# Shaping an antibody against an Acidovorax HotDog domain

How does an antibody grip a loop and a stretch of sheet at once, when both mix charged side chains with small nonpolar patches? Covering a charge strips away its water, and holding a loop still costs entropy. This is the problem posed by our site on a HotDog ACOT-type domain-containing protein from Acidovorax.

Target sequence: MQEPRTAVPQTLLKTMTMPAHIDASGQVPTGWLLAQMDLAGAVLPGQHFAAPVALVGLSDVVLLARPRLGQCVTFTGHLLSCSDQDASVAIEAWSEERGQTGTTPLMRARLRYAPATIEVPGNLFPGTFQTGS

Starting antibody Fv: VH: EVQLVQSGAEVKKPGSSVKVSCKASGYTFGSDFMHWVRQAPGQGLEWIGEIDAYYGVTNYNQKFKDRATLTVDKSTSTAYMELSSLRSEDTAVYYCARSSYEKTPSVELGIWGQGTLVTVSS VL: DIQMTQSPSSVSASVGDRVTITCKASQGVSNNLAWYQQKPGKSPKLLIYAANNLQSGVPSRFSDSGSGTDFTLTISSLQPEDFATYFCQQQAYYPDTFGGGTKVEIK

Co-folded model of the target and the binder:
């Protein structure tokens, strides 16, 4: 039985910085970037488990720059490892101006996810996932 | 402009090792892979393996797993492929390759080094 | 390993001809297939990736069709610079594997 290729680099999330994301100094906070990183990082582990996942490890974080208002931010990544218990993903983010060819590296990280054991409040997530632990 | 420049041709004796270098210019290593592929005389292309340029995670063709070692040096933007216990059937042109430098990552091999001929003879 | 069988192994053609090359995988590879052109003494050059995606800078006379196990590379009107050897590659399963090649030569 041949092993499927799991190390497939992919675009995981593409988003724009908006006025609501700017702090009092006029900059996009690192916290916003890390929140987007988590959303992006969950994509491949979620597919692997076919279930909701939770971030359980964060390592090898390098923060290179902050995006500016009006820039497009792209998160790319690939699976580093997969098991029945967890999955790790390499994440990279960069920004660009719309209509420009240049990019600015923003961050890199290794994220580890595991299947979430969560209580599902009433109809908040009707039919969208199952807890399977 | 993204370029991959490999080290020069090598002649090796059976049982020895070879280490081929692949220096990248025109881009910064990220969360993409450097692939190694060889082509023996009169034969097709054979995938040796790949290495994540930043985290060093490797995937090897099982045919080579016991003999091949892929590494990267991020400070010099250089990838290395070392093949040990060389045999005459290892005589081939060895290529490094990666996806095209575009904003959409993928596994296709759009950028290739010029190739390094490794000749194994007694 | 997934075997990639290309046919024909060679084809003689004239400038302006339509040339088709087939590639058959021993298992389904979805659309995870790439096509390369290689001239003597040169590195392979990517033509098509992820089936149906033409690489930047590659002329539109090159196209691909198929999915799963059967793929076809088509050169709609052969040009002098198209005389070369063509390889397919599957990228769905480890290890990546290549077809044996198809040499396109001048008639």
């Amino acid at each position: 039985m041949q092993e499927p290729r799991t190390a497939v680099p992919q675009t995981l999330l593409k988003t724009m910085t908006m006025p609501a994301h700017i702090d009092a100094s006029g900059q996009v906070p690192t916290g916003w970037l890390l929140a987007q990183m988590d959303l992006a990082g969950a994509v491949l582990p979620g597919q692997h488990f076919a279930a909701p996942v939770a971030l359980v490890g964060l390592s090898d974080v390098v923060l290179l720059a902050r995006p500016r208002l009006g820039q497009c931010v792209t998160f790319t990544g690939h699976l580093l490892s997969c098991s029945d218990q967890d999955a790790s993903v390499a994440i990279e983010a960069w920004s660009e101006e719309r209509g420009q060819t240049g990019t600015t590296p923003l961050m890199r990280a290794r994220l580890r996810y595991a299947p979430a054991t969560i209580e599902v409040p009433g109809n908040l997530f009707p039919g969208t996932f199952q807890t399977g632990s | 402009e993204v370029q991959l420049v490999q080290s020069g041709a090598e002649v090796k004796k059976p049982g020895s090792s070879v280490k081929v270098s692949c220096k990248a210019s025109g881009y910064t290593f990220g969360s993409d892979f450097m692939h190694w592929v060889r082509q023996a005389p009169g034969q097709g292309l054979e995938w040796i393996g790949e290495i994540d340029a930043y985290y060093g995670v490797t995937n090897y063709n099982q045919k080579f797993k016991d003999r091949a070692t892929l590494t990267v040096d991020k400070s010099t933007s250089t990838a290395y492929m070392e093949l040990s216990s060389l045999r005459s059937e290892d005589t081939a042109v060895y290529y490094c390759a990666r996806s095209s430098y575009e904003k959409t990552p993928s596994v296709e091999l759009g950028i290739w080094g010029q190739g390094t001929l490794v000749t194994v003879s007694s | 390993d997934i075997q990639m069988t290309q046919s024909p192994s060679s084809v003689s053609a004239s400038v302006g001809d339509r040339v088709t090359i087939t590639c058959k995988a021993s298992q389904g590879v979805s659309n995870n297939l790439a096509w390369y052109q290689q001239k003597p003494g040169k590195s392979p050059k990517l033509l098509i990736y992820a089936a149906n995606n033409l690489q930047s800078g590659v002329p539109s006379r090159f196209s691909d069709s198929g999915s799963g196990t059967d793929f076809t590379l088509t050169i709609s009107s052969l040009q002098p610079e198209d005389f070369a050897t063509y390889f397919c590659q599957q990228q769905a399963y480890y290890p990546d594997t290549f077809g044996g090649g198809t040499k396109v030569e001048i008639k």

Every structure and outcome here is computed, and none is measured. Residues are numbered sequentially along each chain, without an antibody numbering scheme. Each candidate is built on, and compared with, the best design so far, called the template.

## Heavy-chain E50Y and light-chain Y93V

Heavy-chain E50 forms a salt bridge with target R5, and light-chain Y93 lies against target Q2, E3 and P4. What effect on binding should we expect from these substitutions?

Prediction: Much weaker binding. No reliable pose emerges. Losing the charge pair, the aromatic cover or both could be responsible.

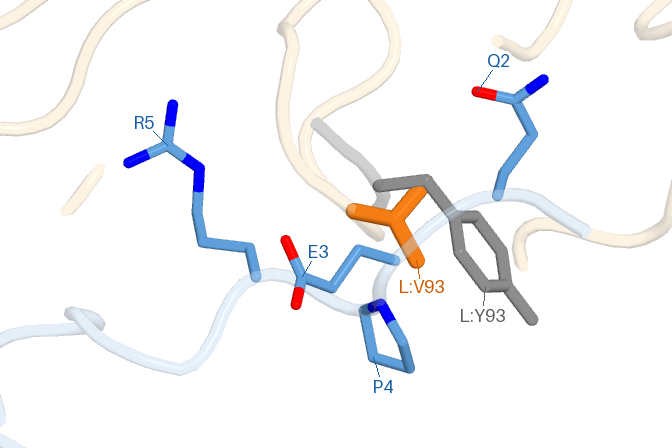
Light-chain Y93V beside target Q2, E3, P4 and R5, with the old side chain gray, the new one orange and the target blue. In every panel, a dashed line is a polar contact in that particular model; the text follows the consensus of the predictions, so the two can differ.

## Heavy-chain D52G and light-chain Y93N

Heavy-chain D52 hydrogen-bonds to target H78, while light-chain Y93 covers target Q2 through P4. Might this candidate bind more poorly?

Prediction: Yes, far more poorly. Its placement is uncertain. Glycine cannot supply the side-chain hydrogen bond, and asparagine offers less surface than tyrosine, so either may contribute.

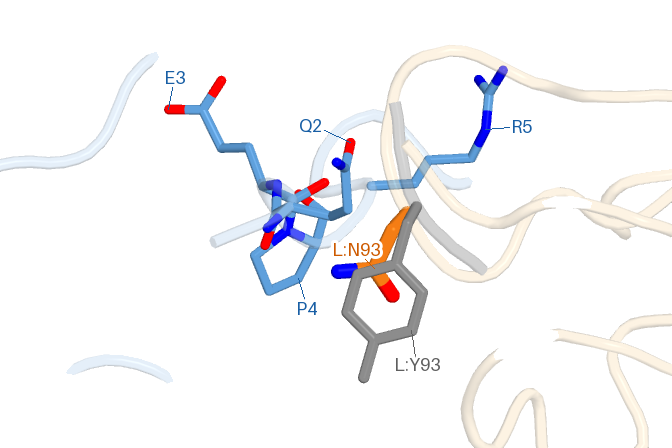
Light-chain Y93N with target Q2 through R5.

## Heavy-chain F33L

Heavy-chain F33 rests against target A7 and H78. Does leucine here disrupt association?

Prediction: No, it promotes association. Leucine keeps both contacts and adds target P9, while light-chain Y94 gains a hydrogen bond to the backbone of target T6. A smaller, branched side chain probably fits better where loop meets strand. This candidate becomes the template.

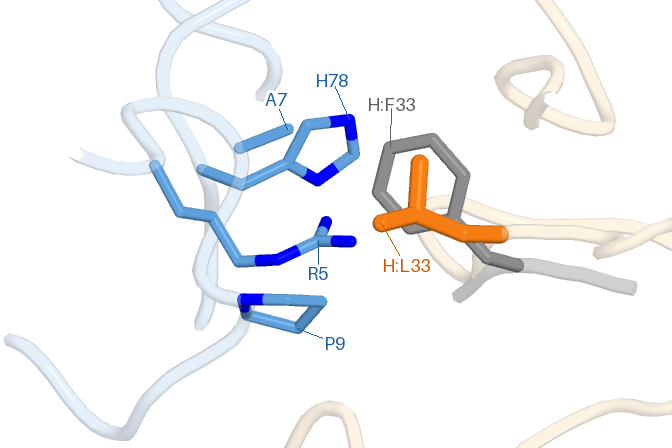
Heavy-chain F33L among target R5, A7, P9 and H78.

## Heavy-chain S31Y and T104L

Heavy-chain S31 hydrogen-bonds to target H78 and E92, and heavy-chain T104 grazes target T11. Do these substitutions make a better binder?

Prediction: No, a much worse one. The model settles on no convincing arrangement. Tyrosine may crowd a close polar contact, though the leucine cannot be excluded as a cause.

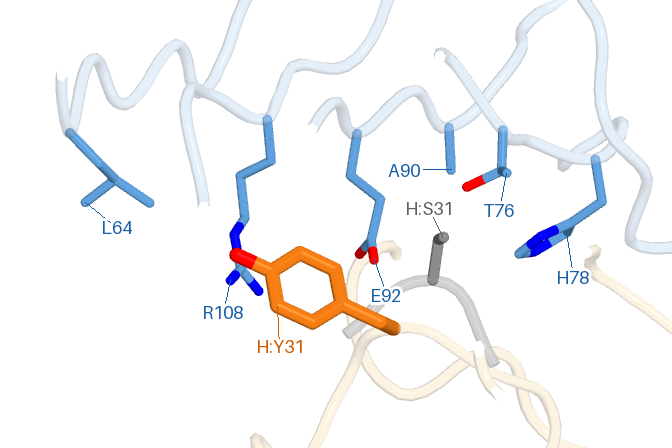
Heavy-chain S31Y near target H78, A90, E92 and R108.

## Heavy-chain P105G and light-chain Y94I

Heavy-chain P105 nestles against target P9, Q10 and T76. Light-chain Y94 covers target P4 and R5 and hydrogen-bonds to the target backbone at E3, T6 and A7. Is binding worse or better with glycine and isoleucine?

Prediction: Far worse. There is no dependable pose to inspect. Glycine may loosen CDR-H3, and isoleucine lacks the ring and hydroxyl that tyrosine offers the target loop.

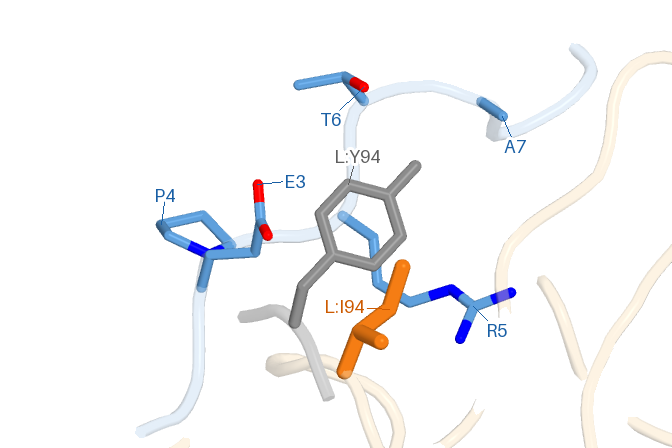
Light-chain Y94I along target E3 through A7.

## Heavy-chain Y54Q and P105T

Heavy-chain Y54 leans on target R108, and heavy-chain P105 on target P9, Q10 and T76. Would you say these substitutions push affinity up or down?

Prediction: Sharply down. Glutamine stays against target R108 and adds a hydrogen bond to it. Threonine touches target Q10 and T11 but leaves P9 and T76, and light-chain Y94 loses its bond to target T6. The new hydrogen bond apparently cannot repay the loss of the rings.

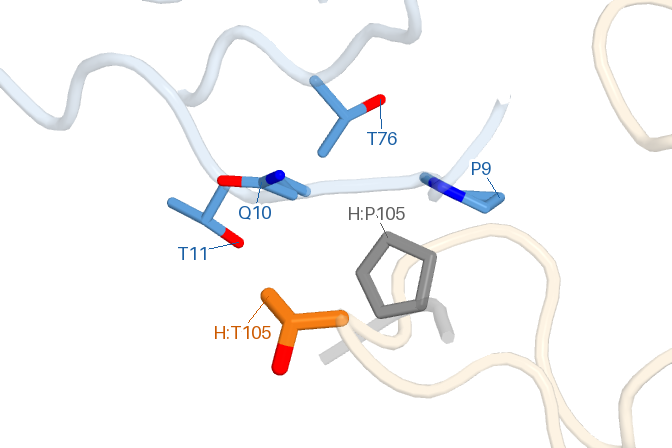
Heavy-chain P105T with target P9, Q10, T11 and T76.

## Heavy-chain Y101I and E102K

Neither of these CDR-H3 residues keeps a regular contact with the target. What should replacing them do to binding?

Prediction: Enhance it. The contacts do not explain why: neither new residue steadily touches the target, and heavy-chain S31 loses its bond to target H78 and its side-chain bond to target E92. A more positive loop might suit the target's acidic E92 and E96, but that is conjecture. Both substitutions join the template.

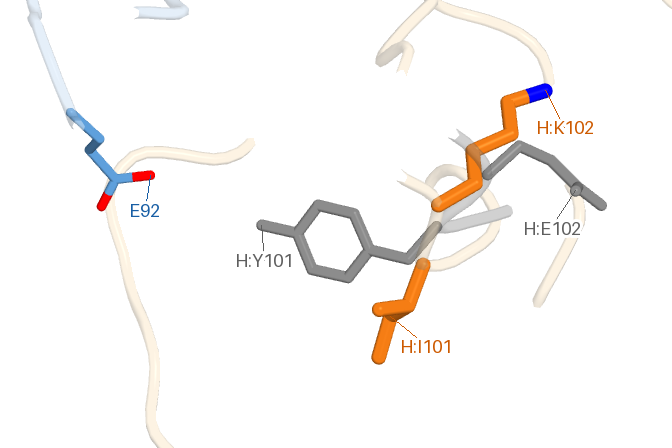
Heavy-chain Y101I and E102K with target E92.

## Heavy-chain S31H and H35D

Heavy-chain S31 now touches target E92 and bonds to it through its own backbone, while heavy-chain H35 only brushes target R5. Should we expect poorer binding from this pair?

Prediction: Yes, much poorer. Yet the new histidine touches target H78, A90, I91, E92 and R108 with added hydrogen bonds, and the aspartate forms a salt bridge with target R5. These gains leave the result unexplained. Perhaps burying the polar groups costs more than they return.

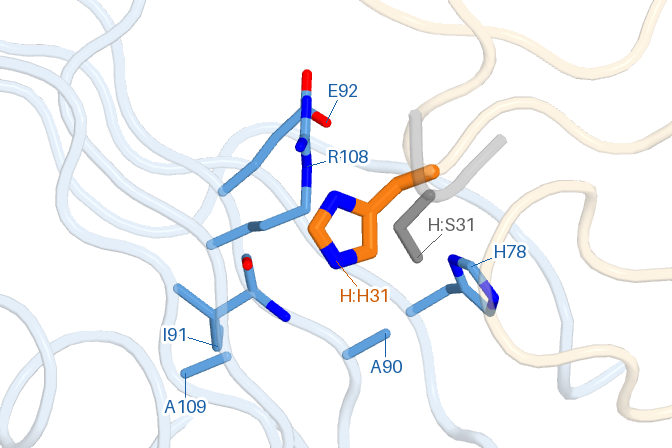
Heavy-chain S31H among target H78, A90, I91, E92 and R108.

## Heavy-chain Y55Q and S106L

Heavy-chain Y55 spreads over target D60, L80, A90 and R110 and hydrogen-bonds to the backbone of target A109. Heavy-chain S106 skims target P9. Do these substitutions disrupt association?

Prediction: Yes, severely. The antibody cannot be placed with confidence. Glutamine may cover the strand surface poorly, or leucine may be too bulky beside the target loop.

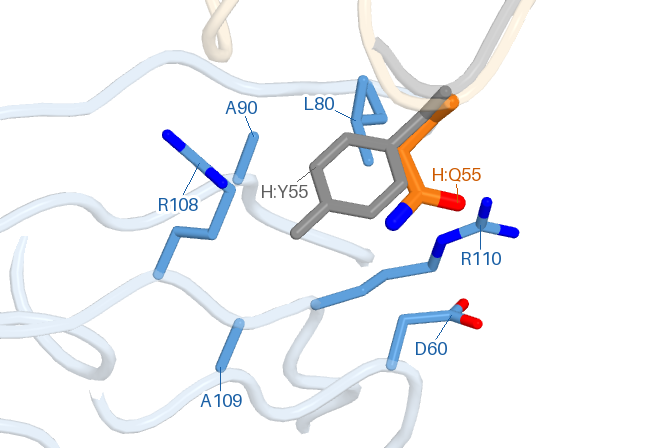
Heavy-chain Y55Q with target D60, L80, A90, A109 and R110.

## Heavy-chain S106E

Heavy-chain S106, in CDR-H3, makes only glancing contact with target P9. Does glutamate here make a better binder?

Prediction: No, a far worse one. No trustworthy pose results, and this time one substitution is responsible. The position may lack room for a longer side chain, or water for its charge. A light contact need not mean a tolerant position.

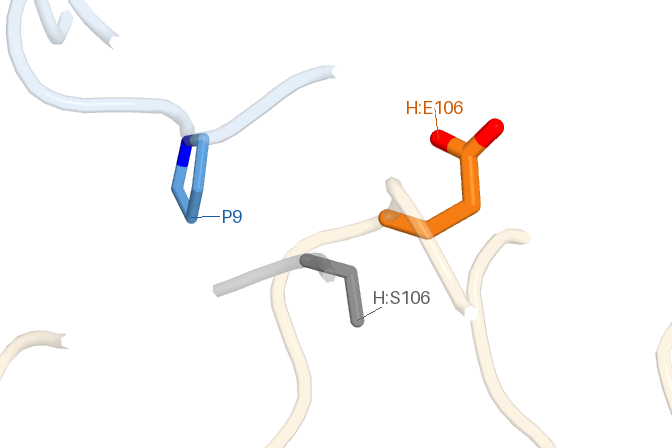
Heavy-chain S106E beside target P9.

## Heavy-chain G30R and Y55F

Heavy-chain G30 just reaches target E92 and R108. Heavy-chain Y55 covers target D60, L80, A90 and R110 and bonds to the target's A109 backbone. Is binding worse or better after both substitutions?

Prediction: Better. Arginine forms a salt bridge with target E92. Phenylalanine gives up the A109 bond and the L80 contact, lies against target D60, A90, A109 and R110, and bonds to R110 through its own backbone. The charge pair, the resettled ring or both may help, and both enter the template.

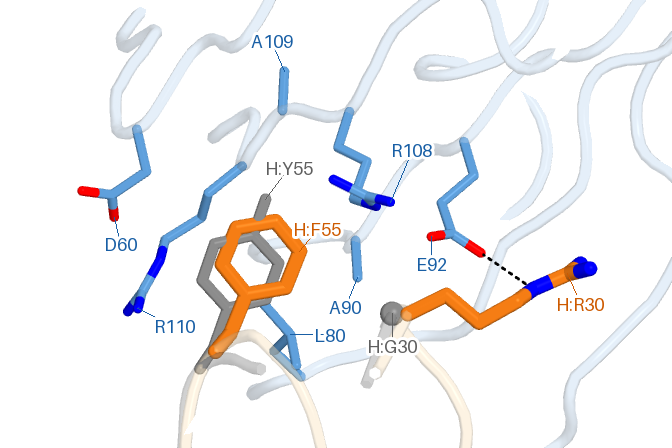
Heavy-chain G30R and Y55F with target D60, A90, E92, A109 and R110.

## Heavy-chain F29R and S106E

Heavy-chain F29 grazes target R108, as heavy-chain S106 does target P9. Which way do you think these substitutions move affinity?

Prediction: Far down. The binding arrangement is unresolved. S106E alone has a similar predicted cost on the previous template, so we learn little about the arginine.

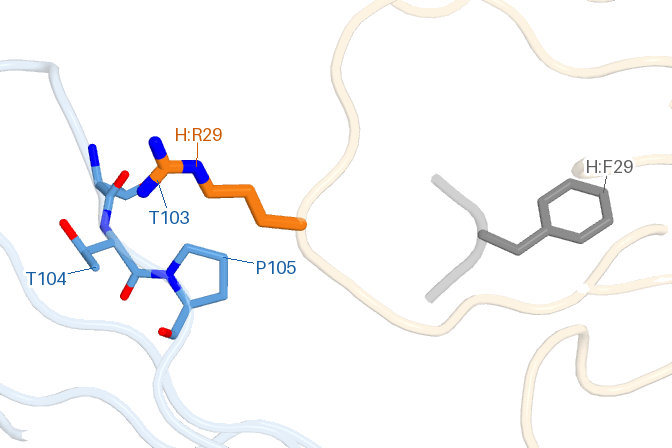
Heavy-chain F29R near target T103, T104 and P105.

## Heavy-chain F29R and light-chain N32Y

Heavy-chain F29 sits at the fringe of target R108, and light-chain N32 has no lasting target contact. What is the expected effect of this pair on binding?

Prediction: Diminished binding. Arginine touches and hydrogen-bonds to target T103, tyrosine brushes target V8, and light-chain Y94 regains its bond to target T6. The added contacts do not account for the decline. Possibly the phenylalanine supports CDR-H1 from within.

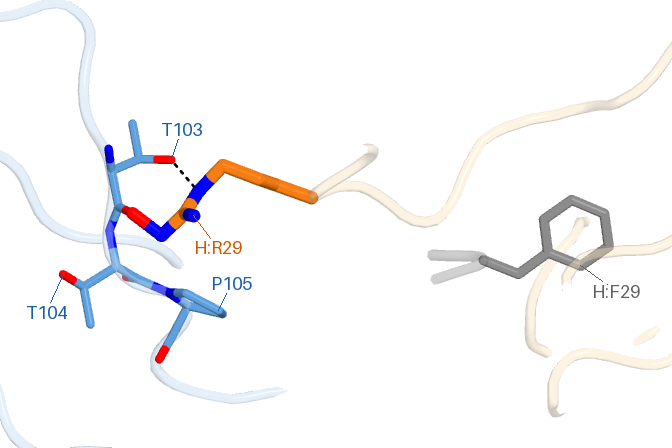
Heavy-chain F29R with target T103 through P105.

## Light-chain Y94R

Light-chain Y94 pairs backbone to backbone with target E3, covers target P4 and R5, and bonds to the backbone of target A7. Might arginine here bind more poorly?

Prediction: Yes, by a wide margin. No credible pose is found. Arginine removes the ring and would bring positive charge next to target R5, both plausible penalties.

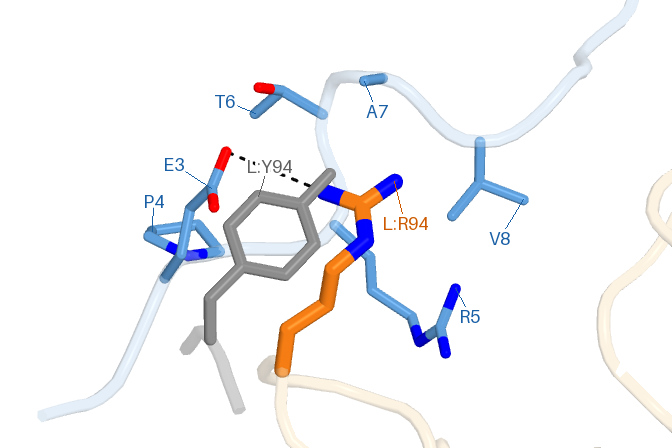
Light-chain Y94R along target E3 through V8.

## Heavy-chain R30G and S106E

Heavy-chain R30 pairs with target E92, and heavy-chain S106 lightly touches target P9. Does this candidate suffer disrupted association?

Prediction: Yes, association is badly disrupted. Its position on the target is unclear. Glycine cannot form the salt bridge, but with S106E also present we cannot weigh that loss.

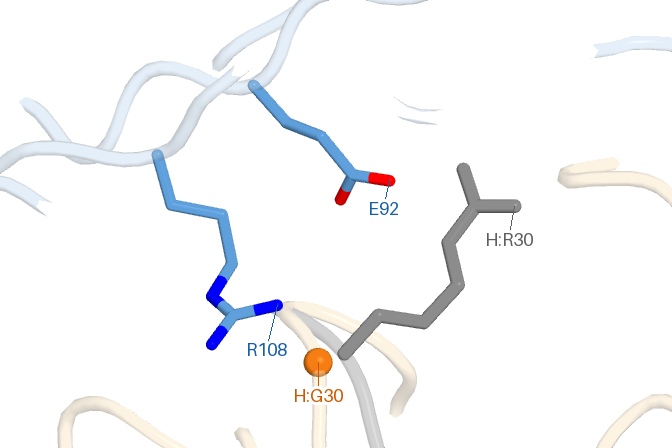
Heavy-chain R30G with target E92 and R108.

## What this target wants

The best design carries heavy-chain G30R, F33L, Y55F, Y101I and E102K, with the light chain unchanged. It is predicted to bind far better than the starting antibody, through a confidently modelled interface.

Final sequence: VH: EVQLVQSGAEVKKPGSSVKVSCKASGYTFRSDLMHWVRQAPGQGLEWIGEIDAYFGVTNYNQKFKDRATLTVDKSTSTAYMELSSLRSEDTAVYYCARSSIKKTPSVELGIWGQGTLVTVSS VL: DIQMTQSPSSVSASVGDRVTITCKASQGVSNNLAWYQQKPGKSPKLLIYAANNLQSGVPSRFSDSGSGTDFTLTISSLQPEDFATYFCQQQAYYPDTFGGGTKVEIK

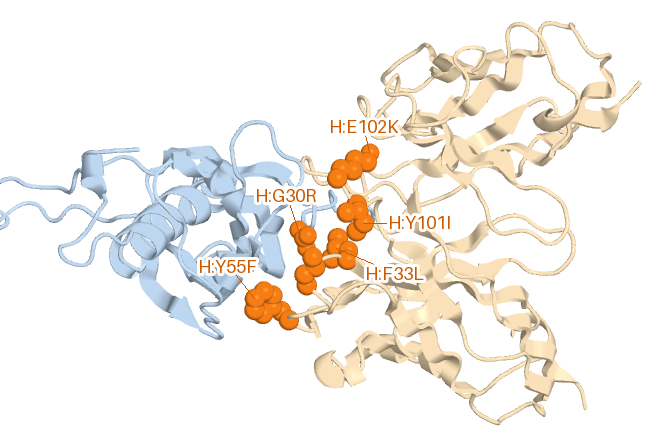
The whole final complex, with the target pale blue, the antibody pale orange and the side chains that differ from the start as orange spheres.

Along the target's N-terminal loop, the predictions favor aromatic cover and complementary charge. Light-chain Y93 and Y94 lie along the loop, light-chain A92 and Y94 pair with its backbone, and heavy-chain E50 and light-chain D96 hold target R5. Compact nonpolar residues, heavy-chain L33, P105 and V107, meet target A7 through Q10. Of the favorable substitutions, only F33L is tested alone.

On the strands, the favored design sets heavy-chain R30 and K103 against target E92 and E96, and heavy-chain D52 and V57 against target H78 and L80. Aromatic heavy-chain Y54 and F55 cover the region around target R108 and R110.

The predictions argue most directly against glutamate at heavy-chain 106 and arginine at light-chain 94. Paired substitutions also caution against enlarging heavy-chain S31, or replacing heavy-chain F29, heavy-chain P105 or light-chain Y93. Extra contacts alone are a poor guide here, since candidates can gain them and still lose predicted affinity.